# Nanobody design against an Octadecabacter DUF1653 domain-containing protein

Target sequence: MSKLAALWRILIGESSSAPWAATHRHRKGGLYRVIGPAILEADRSSVVIYDDAEGTVWVRSKAEFYDGRFTPL

Starting nanobody, numbered sequentially along the chain: QVQLVESGGGLVQPGGSLRLSCAASGFISDIIIMAWFRQAPGKEREGVSWLDLRSGETTYVDSVKDRFTISRHNANNTVYLQMNMLKPEDTAIYYCAAMEINRLPTAIAIKLYWGQGTQVTVSS

Computed backbone of the complex, before any changes:
């Protein structure tokens, strides 16, 4: 619980005053903003945390995020 | 999708009590946390309390600890915030929020849902 509460504060508190702006485009056309890297505690894997304009936060392995399916803007 | 509707706000004197309600509807099976946030005029929205729907564990920000209690009704999808010993600095719009987590084959999707808010004003 407390780790998830801290995640909520970080994800929503830091960007409340700035408009959402994409940093990457997926090869299928969707626009996404990279929030940052992270390590999953369960298996110590490297991931990228990113979101879209609709407010969904995504978590994907770092290897898959940087395999060419996302292009920096 | 998920809809959240808050109720129970109002005007109350310092030292008074209010109970906020948040009714959740829609496709709620993947909601794992429900929470209360608040936003005072000219300030950023801040967390107040969180309820883990799977474990029942509760968390509070220090400024409301021992005064506020988050809970849920056993038979429905309603979460409450009991606010006691209210102070003028508790004046804010209070928002209900929910976190949905879906594990997909290639990614984890986290979606936050927000209610429209209910005004709480603590003034003499």
């Amino acid at each position: 619980m407390s780790k998830l509460a801290a995640l909520w504060r970080i994800l929503i508190g830091e960007s409340s005053s700035a408009p959402w702006a994409a940093t990457h485009r997926h090869r299928k056309g969707g626009l996404y903003r990279v929030i940052g890297p992270a390590i999953l505690e369960a298996d110590r894997s490297s991931v990228v945390i990113y979101d879209d304009a609709e407010g969904t936060v995504w978590v994907r392995s770092k290897a898959e995020f940087y395999d060419g399916r996302f292009t920096p803007l | 999708q998920v809809q959240l509707v808050e109720s129970g706000g109002g005007l109350v004197q310092p030292g008074g009590s209010l109970r906020l309600s948040c009714a959740a509807s829609g496709f709620i099976s993947d909601i794992i946390i429900m929470a209360w946030f608040r936003q005072a005029p000219g300030k950023e929205r801040e967390g107040v309390s969180w309820l883990d729907l799977r474990s029942g564990e509760t968390t509070y920000v220090d400024s409301v600890k021992d005064r506020f209690t988050i809970s849920r009704h056993n038979a429905n999808n309603t979460v409450y915030l009991q606010m006691n010993m209210l102070k003028p600095e508790d004046t804010a719009i209070y928002y209900c929020a929910a976190m949905e987590i879906n594990r997909l084959p290639t990614a984890i999707a986290i979606k936050l849902y927000w209610g429209q808010g209910t005004q709480v004003t603590v003034s003499s």

Every structure and outcome here reflects how a prediction model sees the interface, and none is a laboratory measurement.

Mutant 1. A107Q with I108W, both in CDR3, ranks lower than the starting design, which remains the parent. In the parent, Ala107 rests against target Arg60, and Ile108 forms a backbone hydrogen bond with target Val59. The mutant cannot be placed with confidence. Larger side chains may disturb this backbone pairing, but the two edits cannot be judged separately.

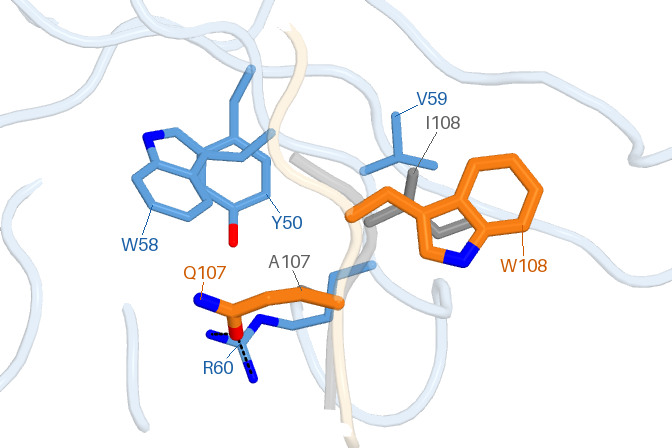
A107Q and I108W beside target Trp58, Val59 and Arg60, with old side chains in gray, new ones in orange and target residues in blue. Throughout, dashed lines are the polar contacts of just the one model drawn; the text goes by what most predictions agree on, which may be fewer bonds.

Mutant 2. L51W in CDR2 with A109M in CDR3 scores below the parent and is dropped. Leu51 has no steady target contact, while Ala109 lies against target Trp58. No reliable pose emerges. Methionine may crowd Trp58, or tryptophan may strain the nanobody itself.

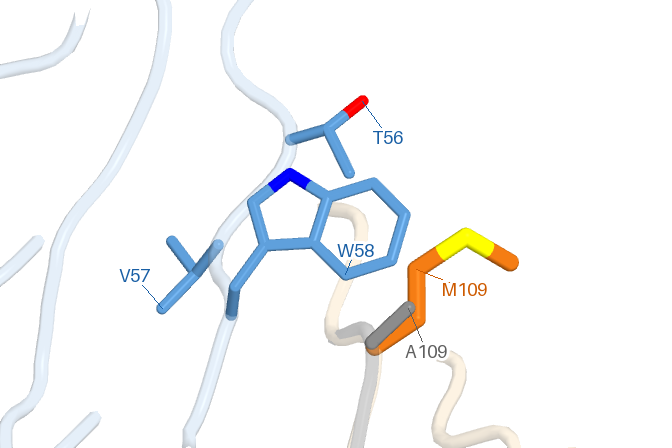
A109M with target Thr56, Val57 and Trp58.

Mutant 3. A107V ranks higher and becomes the parent. Valine keeps the contact with target Arg60 and also reaches Trp58, although the nanobody's Leu104 loses its own contact with that ring. A compact, branched side chain plausibly fills the space between the two target residues better than alanine.

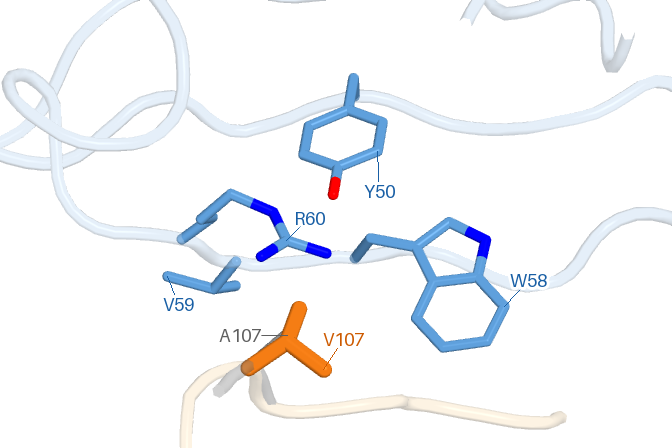
A107V among target Tyr50, Trp58, Val59 and Arg60.

Mutant 4. V107P with K111P scores far below the parent and is discarded. The parent's Val107 sits against target Trp58 and Arg60, and Lys111 grazes Thr56, but the mutant's placement is uncertain. Proline restricts the backbone and lacks an amide hydrogen, so either edit could spoil the pairing of CDR3 with the target strand.

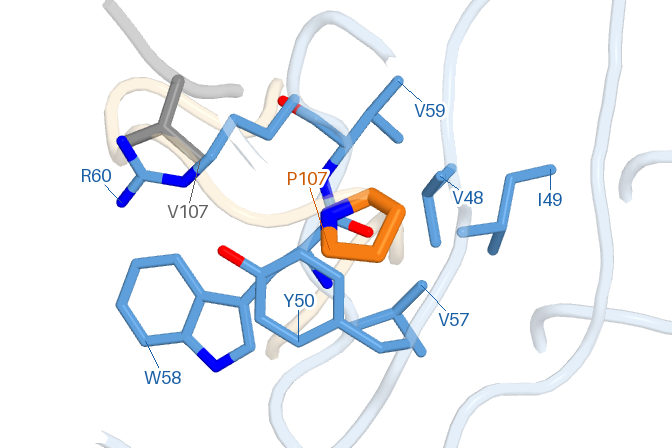
V107P, laid onto the parent's pose, near target Tyr50, Trp58 and Arg60.

Mutant 5. V107L with I110M is inferior by the score, so the parent stays. Leu107 touches target Trp58 and Arg60 as valine does. Met110 keeps isoleucine's packing and backbone hydrogen bond with target Val57, and adds Leu7 and Leu11 on the helix. These contacts do not explain the decline, though the greater flexibility of the new side chains may contribute.

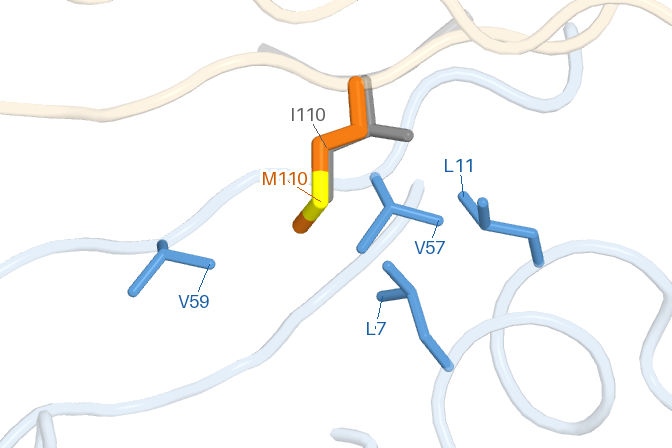
I110M with target Leu7, Leu11, Val57 and Val59.

Mutant 6. I33F in CDR1 with I110F is predicted to bind more tightly, and both edits carry forward. Phe33 adds target Trp8 to isoleucine's contact with Leu4. Phe110 trades side-chain packing on target Val57 for Leu7, Leu11 and Val59, keeping the backbone bond. The nanobody's Leu112 also gains target Ile12. Fuller burial of the hydrophobic helix face is a likely reason, though this mutant cannot show which ring matters.

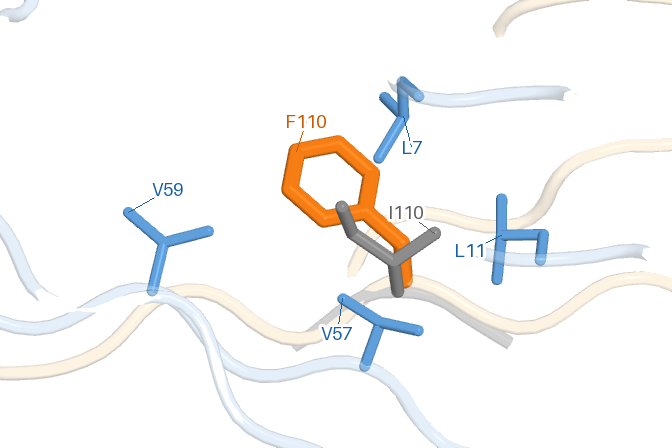
I110F with target Leu7, Leu11, Val57 and Val59.

Mutant 7. F33L with I108G ranks far lower and is set aside. With no dependable pose, neither Phe33's contacts with target Leu4 and Trp8 nor Ile108's backbone bond to Val59 has a clear counterpart. Glycine can still form that bond but may leave the strand too flexible, and losing the ring at 33 could also cost packing.

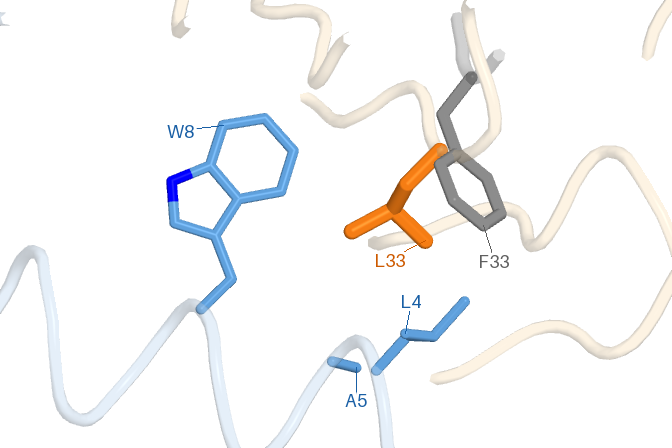
F33L beside target Leu4, Ala5 and Trp8.

Mutant 8. F110I scores about level with the parent, which keeps Phe110. Isoleucine retains target Leu11 and the backbone bond to Val57 but gives up Leu7 and Val59. In CDR2, Trp50 picks up target Ala5 and Thr59 picks up Ser2. The ring at 110 thus appears dispensable, which points to Phe33 as the main source of mutant 6's gain.

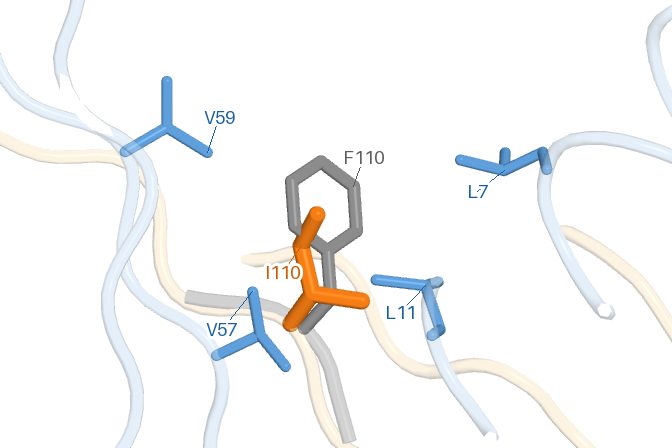
F110I with target Leu7, Leu11, Val57 and Val59.

Mutant 9. F33I with F110N is far inferior by the score and is not kept. The parent's rings cover target Leu4, Trp8, Leu7, Leu11 and Val59, whereas the mutant finds no convincing pose. Earlier designs dock with Ile33, so suspicion falls mainly on Asn110, whose polar amide would sit among hydrocarbon side chains.

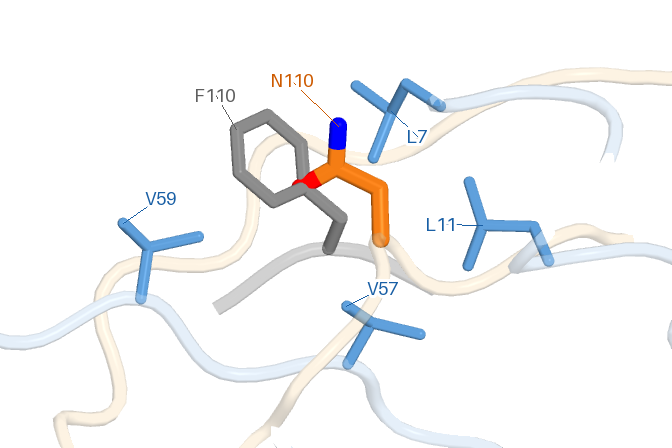
F110N, laid onto the parent's pose, among target Leu7, Leu11, Val57 and Val59.

Mutant 10. A97I with F110H, both in CDR3, also ranks far lower, leaving the parent in place. Ala97 lies against target Trp8, and Phe110 bridges helix and strand. The mutant's pose is unresolved. Histidine may be too polar for that pocket, isoleucine may crowd Trp8, or both.

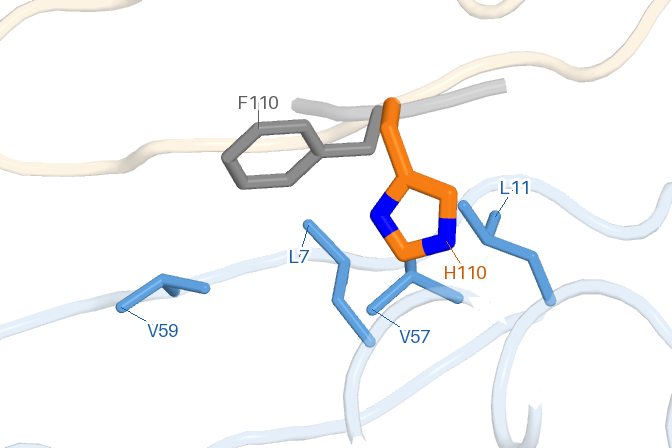
F110H, laid onto the parent's pose, among target Leu7, Leu11, Val57 and Val59.

Mutant 11. A35L in CDR1 with M99F in CDR3 is predicted to bind more weakly and is dropped. Leu35 still touches target Trp8, and Phe99 keeps methionine's Trp8 and Leu11 contacts while losing Leu7. The nanobody's Phe33 comes away from Leu4 and Trp8, and its Trp50 from Trp8. The added bulk seems to push neighbors off the helix.

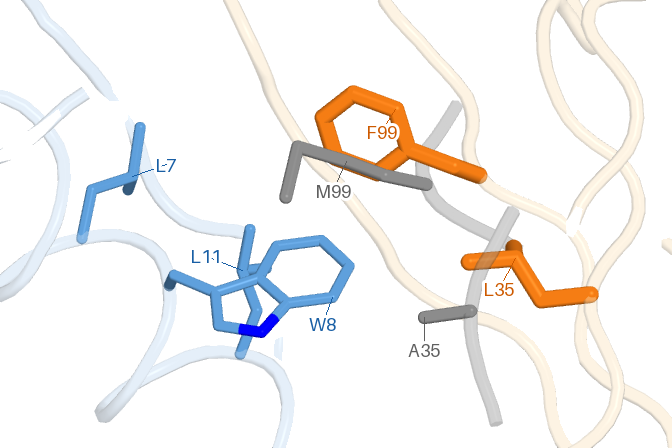
M99F and A35L around target Leu7, Trp8 and Leu11.

Mutant 12. F33L with V107I scores far below the parent, which is retained. Leu33 still meets target Leu4 and Trp8, and Ile107 still meets Trp58 and Arg60. Elsewhere, the nanobody's Met99 loses target Leu7, while its Trp50 gains Ala5 and its Asp52 gains Leu4. These small shifts do not account for so large a fall.

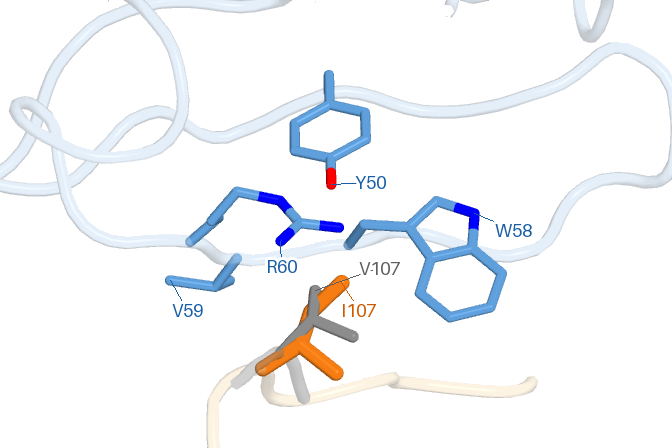
V107I among target Tyr50, Trp58, Val59 and Arg60.

Mutant 13. F110I with L112F is superior by the score and becomes the parent. Ile110 packs against target Leu11 and Val57 instead of Leu7, Leu11 and Val59, with its backbone bond intact. Phe112 meets the same target residues as leucine: Trp8, Leu11 and Ile12. The nanobody's Trp50 gains target Ala5, and its Thr59 touches and hydrogen bonds to Ser2. Since F110I alone is neutral, the gain probably comes from Phe112, whose broader ring may cover the helix more fully.

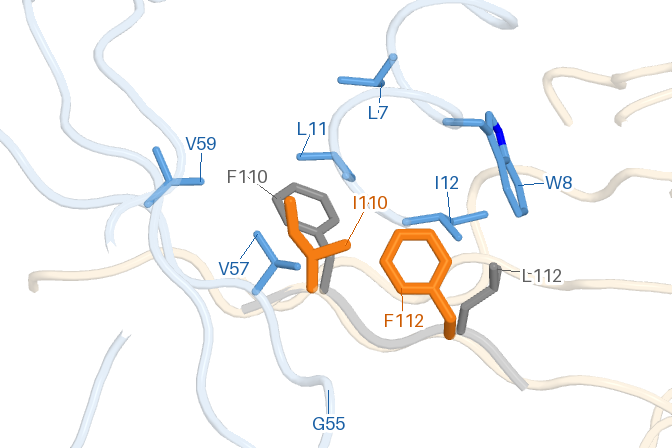
F110I and L112F with target Trp8, Leu11, Ile12 and Val57.

Mutant 14. I32V with F33V, both in CDR1, ranks about the same, so neither edit is adopted. Val32 reaches target Leu4, which Ile32 does not steadily touch, and Val33 keeps Leu4 and Trp8. In CDR2, Trp50 exchanges target Leu4 for Arg9, and Asp52 and Glu57 replace Thr59 in hydrogen bonding to target Ser2. This rearrangement may offset the loss of the ring.

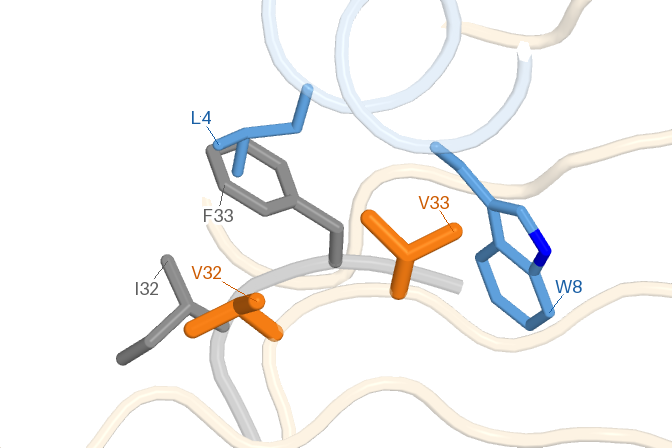
F33V and I32V beside target Leu4 and Trp8.

Mutant 15. L51Y with A109L ranks far lower and is discarded. In the parent, Leu51 only brushes target Leu4, and Ala109 rests on Trp58. As in mutant 2, enlarging both leaves no trustworthy pose. Crowding is plausible, but neither position is tested alone.

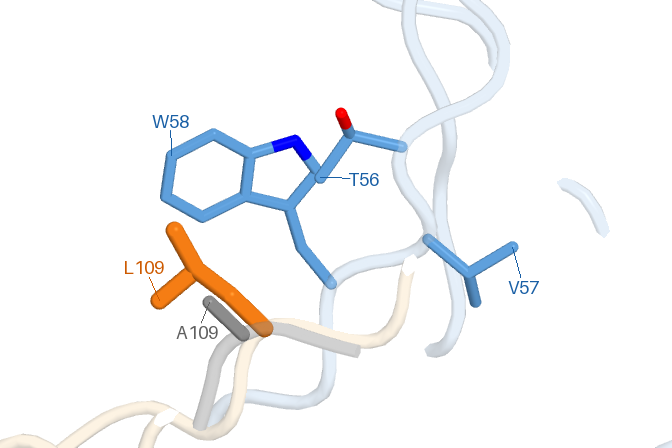
A109L with target Thr56, Val57 and Trp58.

Mutant 16. T106S in CDR3 leaves the score essentially unchanged, and the parent keeps threonine. Both residues only graze target Arg60 and Glu64, so the methyl group at this edge probably contributes little.

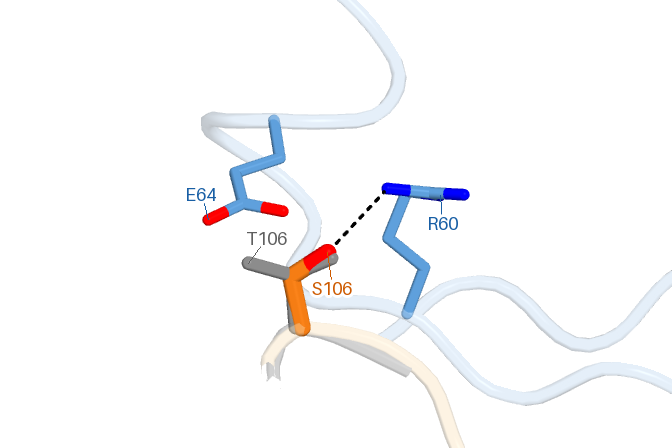
T106S near target Arg60 and Glu64.

Mutant 17. R54G in CDR2 scores below the parent and is not carried forward. Neither residue steadily contacts the target. However, Thr59 loses its hydrogen bond to target Ser2, Ile108 its packing on Val59, and Ile110 its packing on Leu11. The effect appears indirect, perhaps because glycine loosens CDR2.

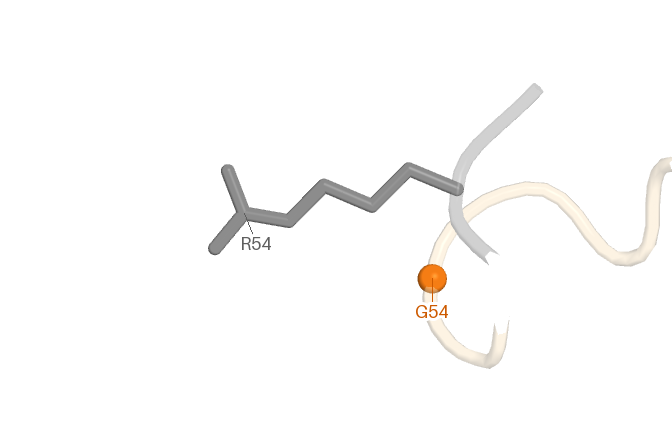
R54G, with no target residue close enough to be drawn.

The best design is mutant 13, which differs from the start by I33F, A107V and L112F. It ranks far higher than the start, and its predicted interface is moderately confident.

Final sequence: QVQLVESGGGLVQPGGSLRLSCAASGFISDIIFMAWFRQAPGKEREGVSWLDLRSGETTYVDSVKDRFTISRHNANNTVYLQMNMLKPEDTAIYYCAAMEINRLPTVIAIKFYWGQGTQVTVSS

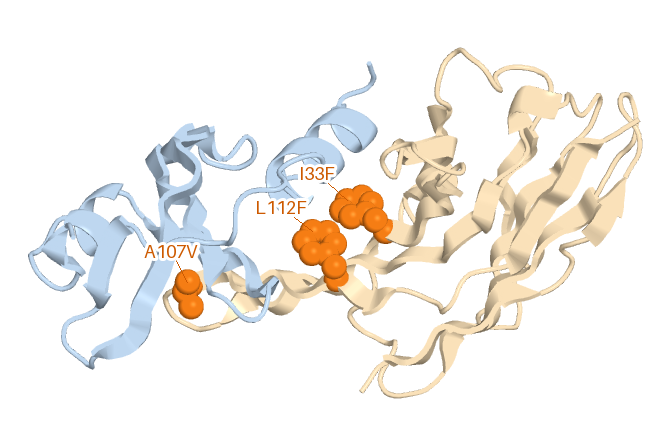
The final complex, with the target pale blue, the nanobody pale orange, and the I33F, A107V and L112F side chains as orange spheres.

The predictions favor a binder that wraps the target's hydrophobic helix face, from Leu4 to Ile12 and centered on Trp8, while pairing with its strand. Against the helix, they favor phenylalanine at nanobody positions 33 and 112, supported by Phe37, Trp50, Met99 and Trp114, with small alanines at 35 and 97. Valine can serve at 33 when accompanied by Val32.

Along the strand, the modelled interface rests on backbone hydrogen bonds from nanobody Ile108 and residue 110 to target Val59 and Val57. Valine at 107 and alanine at 109 suit target Trp58, and position 110 takes isoleucine or phenylalanine.

The predictions disfavor glycine at 54. Though seen only in paired edits, they also count against polar residues at 110, proline or glycine in the CDR3 strand, leucine at 33, and extra bulk at 35, 51, 97, 99, 108 and 109 or beyond valine at 107.